# Editing a nanobody against glutamate–cysteine ligase from Eubacteriales

Target sequence: MIEYENYGKLESLAELENAIEMGLDIEFLLYDTRYNISWRDNKPFICECPEGVAKFFDTSELLLQRYEVGDNPLKSLWGDMKILSM

Starting nanobody, numbered sequentially along the chain: QVQLVESGGALVQPGGSLRLSCAASGFTVINYYMRWYRQAPGKEREWVAGMAKGNGRTSYEDSVKGRFTISRDDARNTVYLQMNSLKPEDTAVYYCNVLYAGLYWGQGTQVTVSS

In silico complex, binder last:
């Protein structure tokens, strides 16, 4: 189990967009909830771990625009993501 | 112990080229997402380039696309940043980075582009 003080940080939205497009398997914390972004059947998805159902999008851009945490799209929250693995 | 050592920074004229090296020990670079960052005086650190584990797909910040290339030499466990068509705004300390049981950074290498 990775401790919260030993997590990575993204430096821009562009880094996040490119990480998803590269096909990275991204695990992160956002406001103490764990998420996974990855790909299945050539579509990007995001889920809350471990019990969440994967939500699929046609593109990584749509995932970032349409997936909301609270009332905010994920694309506006990139700076708060604590990267556990990617 | 995980260690990253950047080298290759120098003073160059605009339009010049440099290749930076990031020698890694304590882990195998092919198994991890490797990144280059830079920080200019008085500015926040910014992401420059990344290379995916395994297949080595690459990505770049818009301002360096077409000019910079990230690569790796698996036999030497080393990541490179080839920088072409350098501009004064590329002046910064350049860092490589890996997330491995914690966030690890090298000490950085200074690149100065000045006419």
């Amino acid at each position: 189990m990775i401790e919260y003080e030993n997590y990575g940080k993204l430096e821009s939205l562009a880094e996040l967009e490119n990480a998803i497009e590269m096909g990275l398997d991204i695990e992160f914390l956002l406001y103490d909830t764990r998420y996974n972004i990855s790909w299945r059947d050539n579509k990007p998805f995001i889920c809350e771990c471990p019990e969440g159902v994967a939500k699929f999008f046609d593109t990584s851009e749509l995932l970032l625009q349409r997936y909301e945490v609270g009332d905010n799209p994920l694309k506006s929250l990139w700076g708060d993501m604590k990267i556990l693995s990617m | 112990q995980v260690q990253l050592v950047e080298s290759g920074g120098a003073l160059v004229q605009p339009g010049g080229s440099l290749r930076l090296s990031c020698a890694a020990s304590g882990f195998t670079v092919i198994n991890y997402y490797m990144r280059w960052y830079r920080q200019a005086p008085g500015k926040e650190r910014e992401w420059v380039a990344g290379m995916a584990k395994g297949n080595g797909r690459t990505s770049y910040e818009d301002s360096v696309k077409g000019r910079f290339t990230i690569s790796r030499d698996d036999a030497r466990n080393t990541v490179y940043l080839q920088m072409n068509s350098l501009k004064p705004e590329d002046t910064a300390v350049y860092y490589c980075n890996v997330l491995y049981a914690g966030l690890y950074w090298g000490q950085g290498t200074q690149v100065t582009v000045s006419s």

All structures and binding effects here are model predictions, not experimental measurements.

## Step 1: G102S

G102S, in the nanobody's CDR3, is computed to be unfavorable. The glycine only grazes target N6, and with serine the complex has no reliable placement. So faint a contact does not explain the loss, and the starting design remains the running best.

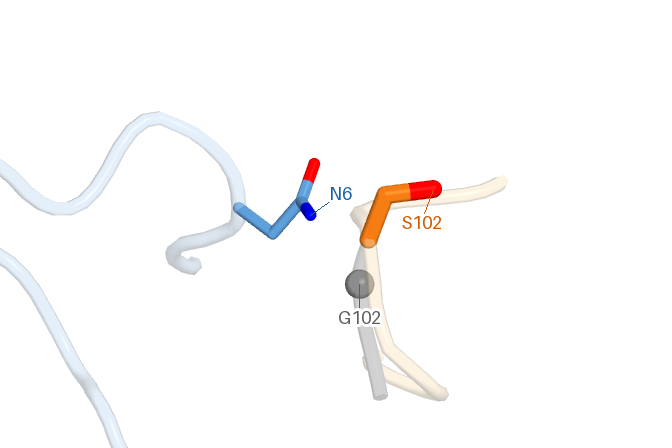
G102S near target N6, with the old side chain in gray, the new one in orange and target residues in blue. Each close-up shows one of several predicted models, with close polar atoms joined by dashes; the discussion ignores those that don't recur across predictions.

## Step 2: S59R and Y104W

S59R in CDR2 and Y104W in CDR3 are together computed to be favorable. Serine 59 rests against target N18 and M22. The longer arginine keeps both, hydrogen bonds to N18 and reaches E21, whose negative charge should suit it. Y104 has no consistent partner, whereas tryptophan lays its larger ring against target Y4. Either edit could account for the gain, and both enter the running best.

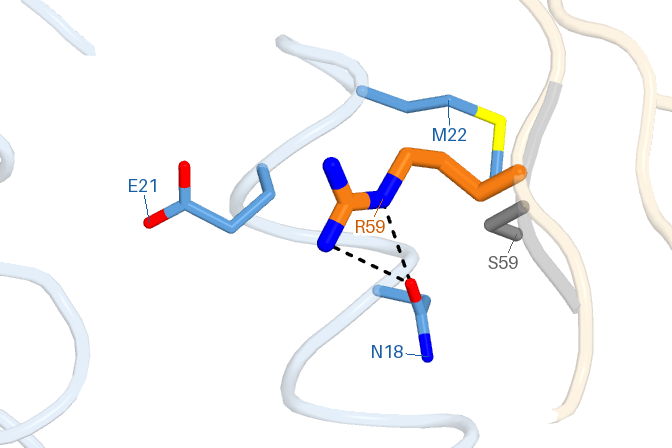
S59R with target N18, E21 and M22.

## Step 3: Y33V, G50E and G102A

The combination of Y33V, G50E and G102A is computed to be strongly unfavorable. In CDR1, Y33 covers target M22, L24 and M86, a hydrophobic patch that valine may be too short to span. G50 in CDR2 skims target M22, and G102 brushes target Y4, E5 and N6. The variant cannot be placed with confidence, so the cause stays uncertain. None of the edits is kept.

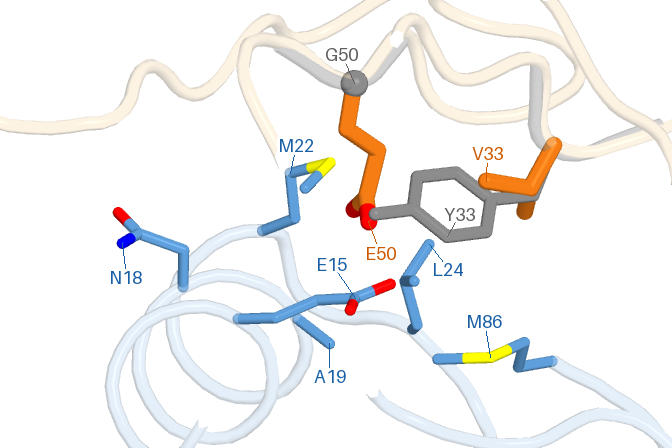
Y33V and G50E laid onto the earlier pose, with target E15, N18, A19, M22, L24 and M86.

## Step 4: Y33F, R57Q and L99Y

Y33F, R57Q and L99Y are jointly computed to be very unfavorable, leaving no dependable binding arrangement. Y33 keeps its ring but loses its hydroxyl. CDR2's R57, which leans on target M22, becomes shorter and neutral. CDR3's L99, nestled against target Y7, G8 and I83, becomes a bulkier aromatic. Any of these could disturb the fit, and the running best stands.

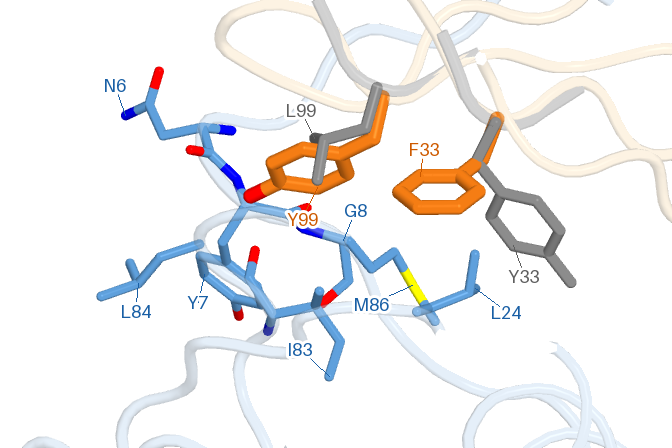
L99Y and Y33F superimposed on the earlier pose, with target Y7, G8, L24, I83 and M86 among the residues drawn.

## Step 5: R59N, L99R and A101L

R59N, L99R and A101L are computed to be strongly unfavorable as a set. Asparagine lacks the reach that R59 uses across target N18, E21 and M22, while L99R brings a charge next to hydrophobic target I83. Leucine adds bulk where CDR3's A101 makes a backbone hydrogen bond to target Y4. No trustworthy structure emerges to separate these possibilities, and all three edits are dropped.

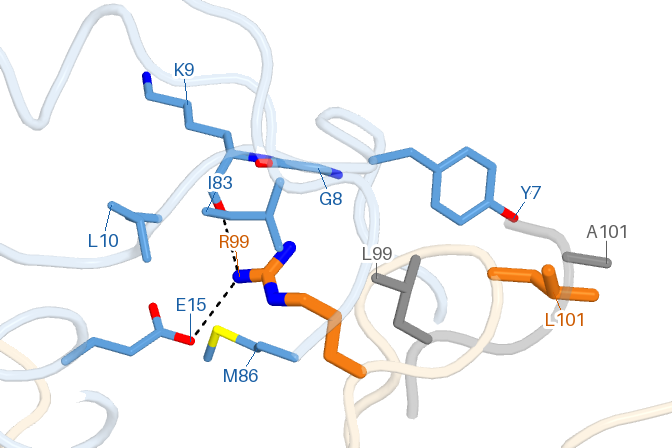
L99R and A101L with nearby target residues, including Y7, G8, K9 and I83.

## Step 6: L103S

L103S is computed to be about neutral. This CDR3 position keeps its backbone hydrogen bond with target E5, which needs no particular side chain. Both it and nanobody L99 lose touch with target G8, while framework R45 gains a salt bridge to target E11. These changes may offset each other, and the running best keeps leucine.

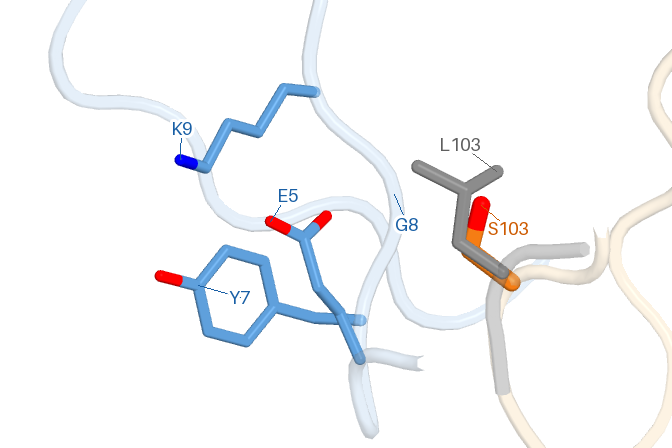
L103S with target E5, Y7, G8 and K9.

## Step 7: G50S

On its own, G50S is computed to be strongly unfavorable. Glycine sits at the edge of contact with target M22, and the serine variant has no convincing placement. The contacts offer no explanation for so large an effect from so small an addition. The edit is set aside.

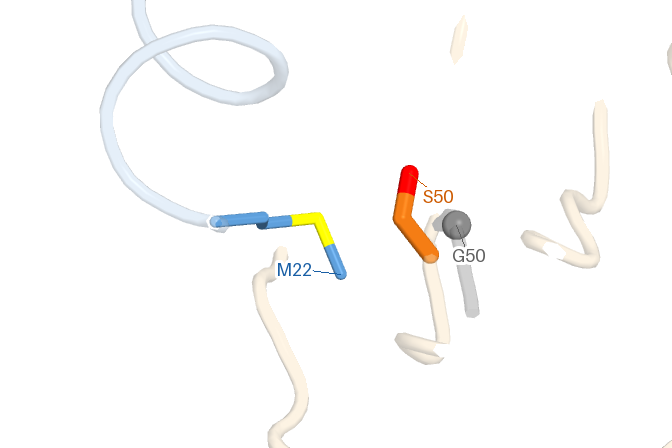
G50S beside target M22.

## Step 8: A52F

A52F in CDR2 is computed to be highly unfavorable. Alanine lightly touches target M22 and L24, which might seem good company for phenylalanine, yet the variant yields no reliable complex. The ring may need more room than this spot offers, so alanine stays.

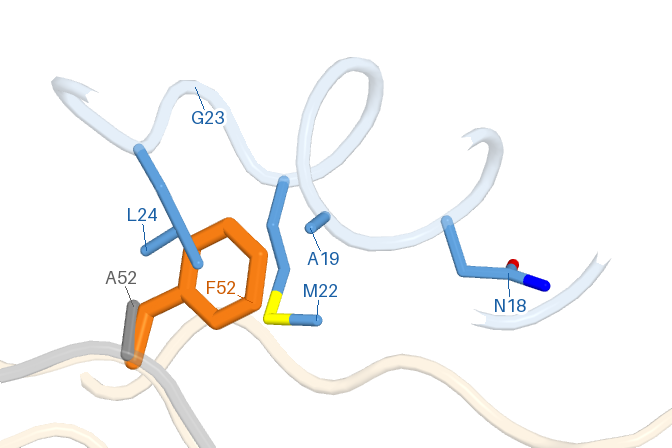
A52F laid onto the earlier pose, with target N18, A19, M22, G23 and L24.

## Step 9: Y100F, G102S and L103S

Made together in CDR3, Y100F, G102S and L103S are computed to be favorable. Y100 has no lasting contact, while phenylalanine brushes target Y4 and E5. S102 hydrogen bonds to the backbone of target K9. S103 gives up leucine's backbone bond with target E5 and its contact with G8, staying only lightly against E5.

CDR1 gains hydrogen bonds too, from Y33 to target E15 and from R35 to the target K9 backbone. Neither serine helped alone, so the benefit may come from F100 or from the loop settling as a unit. All three edits join the running best.

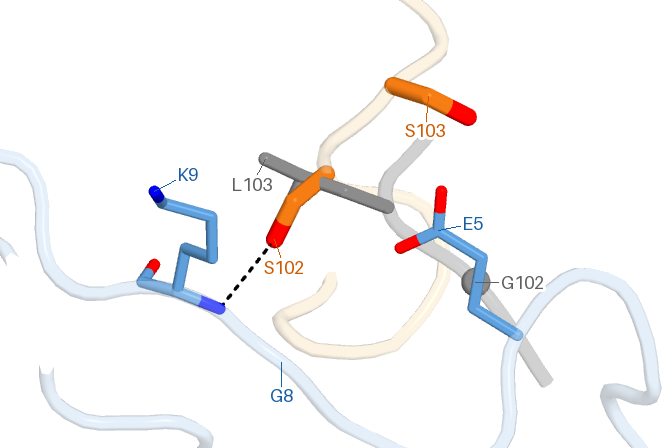
L103S and G102S with target E5, G8 and K9, the old binder laid onto the new pose.

## Step 10: R35Y

R35Y is computed to be strongly unfavorable. The arginine forms a salt bridge with target E15 and a hydrogen bond to the K9 backbone, and with tyrosine no credible arrangement is found. A neutral, rigid ring cannot reproduce that charge pairing, which probably explains the loss. R35 is retained.

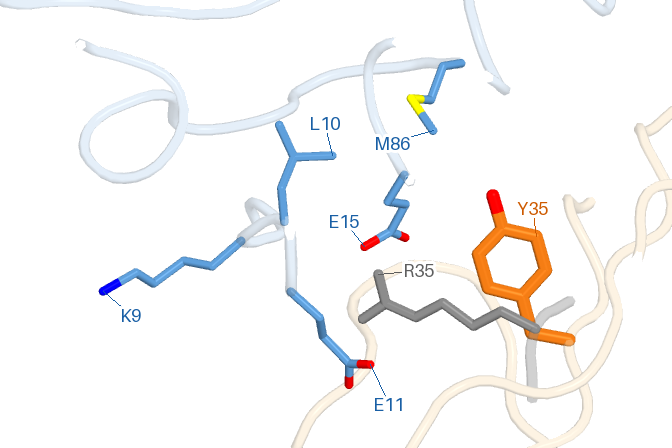
R35Y with target K9, L10, E11, E15 and M86.

## Step 11: K53L and R59W

The CDR2 pair K53L and R59W is computed to be very unfavorable. K53 only skims target S85 and M86, whereas R59 hydrogen bonds to target N18 and lies along E21 and M22. Both edits remove a positive charge facing an acidic target, and tryptophan adds rigid bulk. With the variant's position unresolved, neither can be singled out, and both are discarded.

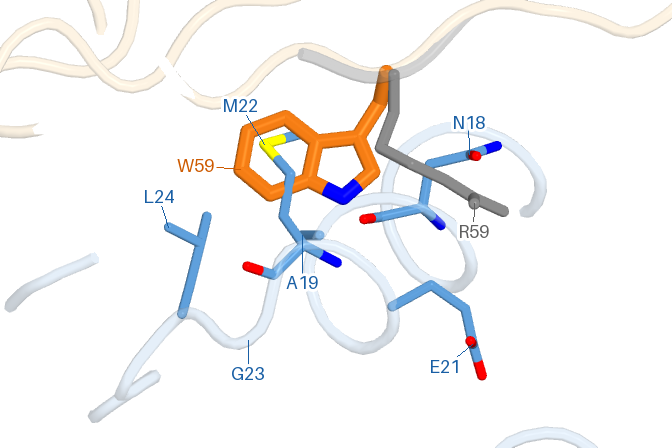
R59W superimposed on the earlier pose, with target residues including N18, E21 and M22.

## Step 12: R59S, F100Y and S102G

Restoring three starting residues through R59S, F100Y and S102G is computed to be unfavorable. Serine 59 still meets target N18 and M22 but loses the N18 hydrogen bond and the reach to E21. Y100 has no regular partner, and G102 swaps the bond to target K9 for a faint touch on N6. The Y33 and R35 hydrogen bonds gained in step 9 also vanish, suggesting that CDR3 influences how CDR1 sits. The running best is unchanged.

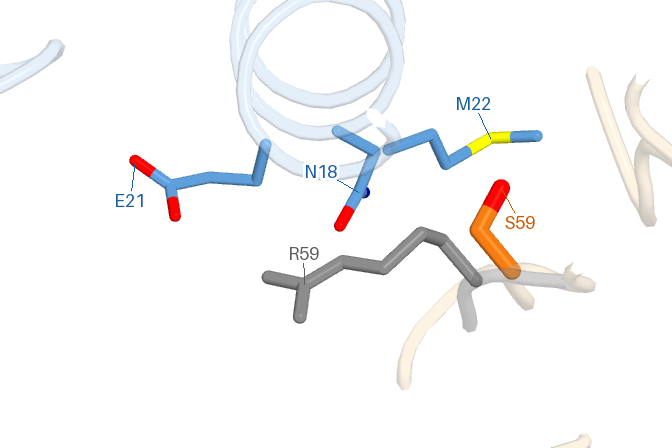
R59S with target N18, E21 and M22.

## Step 13: G50S

This time G50S is computed to be favorable. Serine keeps glycine's light contact with target M22 and also grazes E15, while nanobody L99 loses contact with target I83. These small shifts hardly explain the gain. The design differs from that of step 7 only by the three CDR3 edits, so the effect of serine appears to depend on that loop. S50 enters the running best.

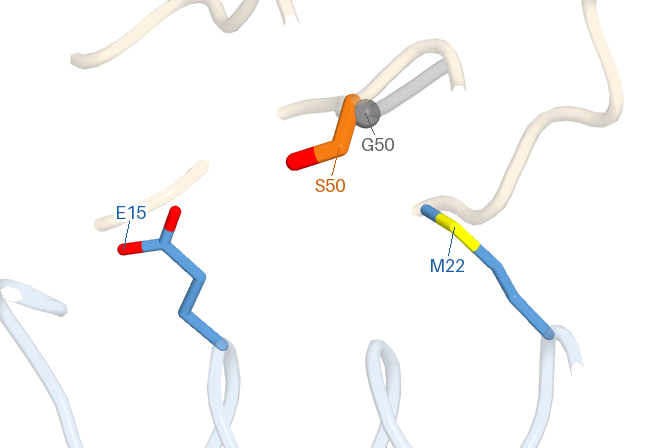
G50S with target E15 and M22.

## Step 14: F27E and A101G

F27E in CDR1 and A101G in CDR3 are computed to be strongly unfavorable, and the complex becomes too uncertain to interpret. F27 only grazes target Y4, and A101 brushes target I2, E3 and E5. Glutamate might be repelled by this acidic stretch or unsettle CDR1, and glycine might loosen CDR3. Neither edit is carried forward.

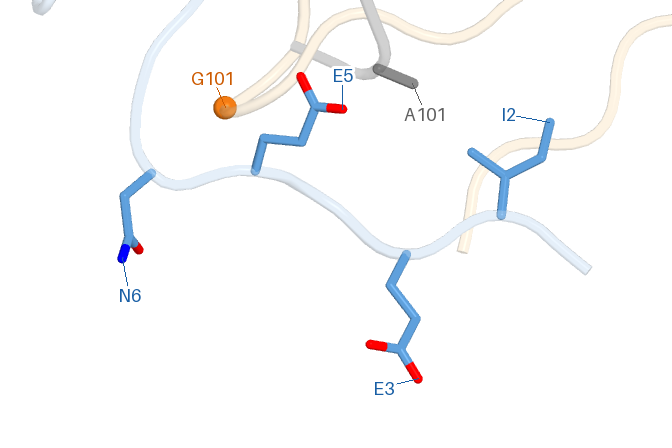
A101G laid onto the earlier pose, with target I2, E3, E5 and N6.

## Step 15: Y33G, R59E and F100Y

Together, Y33G, R59E and F100Y are computed to be highly unfavorable. Glycine removes the side chain that hydrogen bonds to target E15 and covers M22, L24 and M86. R59E places a negative charge near target E21. F100, by now lying against target Y7 and G8 with a backbone bond to E5, gains a hydroxyl that may fit poorly. No reliable structure shows which matters most, and the running best holds.

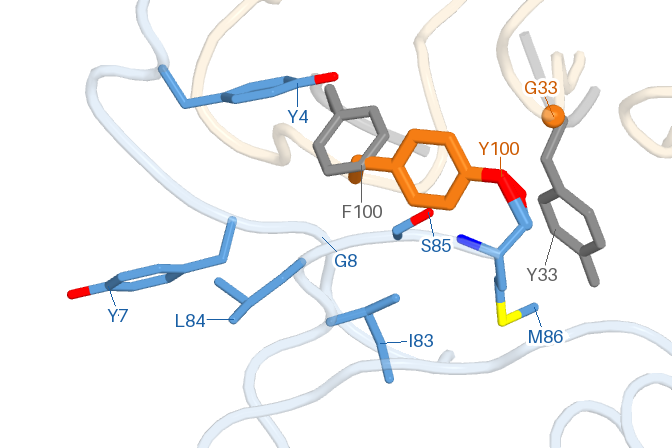
F100Y and Y33G with target residues including Y4, Y7, G8, I83 and M86.

## Step 16: Y32K

Y32K in CDR1 is computed to be roughly neutral. Lysine rests against target Y4 as tyrosine does, presumably through its hydrocarbon stem, so an aromatic ring seems optional here. Nanobody F100 picks up a contact with target I83, but with no clear overall gain Y32 stays.

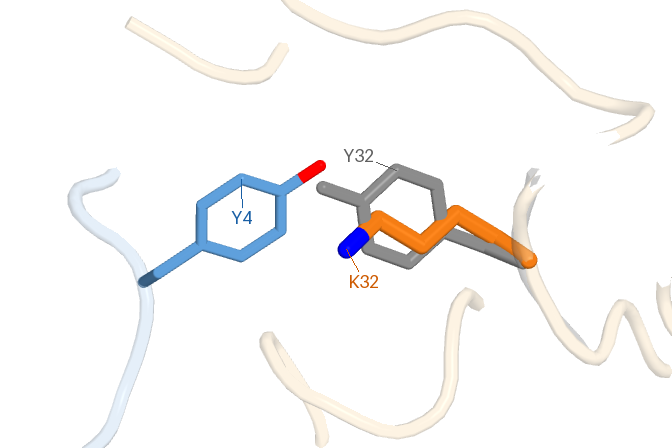
Y32K beside target Y4.

## The final design

The overall best is the step 13 design, carrying G50S, S59R, Y100F, G102S, L103S and Y104W. It is computed to be far more favorable than the start, although its predicted interface is only moderately confident.

Final sequence: QVQLVESGGALVQPGGSLRLSCAASGFTVINYYMRWYRQAPGKEREWVASMAKGNGRTRYEDSVKGRFTISRDDARNTVYLQMNSLKPEDTAVYYCNVLFASSWWGQGTQVTVSS

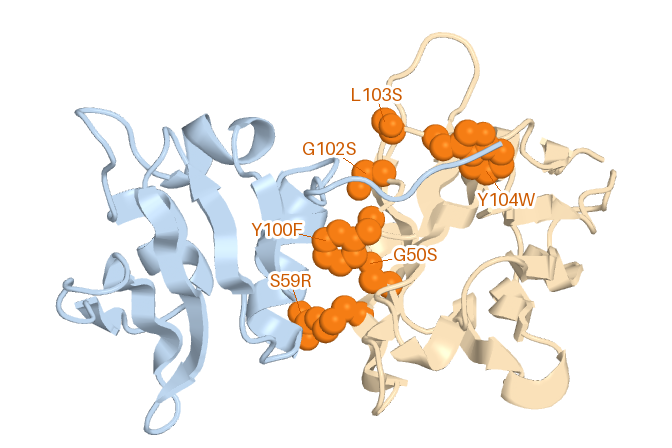
The whole final complex, with the target in pale blue, the nanobody in pale orange and side chains that differ from the start as orange spheres.

## What this target wants from a binder

The predictions favor a positive charge and hydrogen bond donors around target E15. Nanobody R35 supplies the salt bridge, Y33 and framework Y37 add hydrogen bonds, and framework W47 covers target A14, E15 and N18. Y33 also lays its ring over target M22, L24 and M86, with L99 against G8 and M86. Nearby, long basic side chains appear to fit: R59 bonds to target N18 and reaches E21, while R57 bonds to the M22 backbone.

Along the target's N-terminal loop, the modelled preference is for hydrophobic groups mixed with small polar ones. Nanobody F100 meets target Y7 and G8, and W104 meets I2. S102 and S103 hydrogen bond to target E5, and S102 also to the K9 backbone. These edits were favored in groups, and serine at nanobody position 50 only with the revised CDR3.

The predictions argue against tyrosine at nanobody position 35 and a bulky ring at 52. Replacing Y33, R59, L99 or A101 also looks risky, though those losses all came alongside other edits. Position 32 appears more forgiving, accepting either tyrosine or lysine.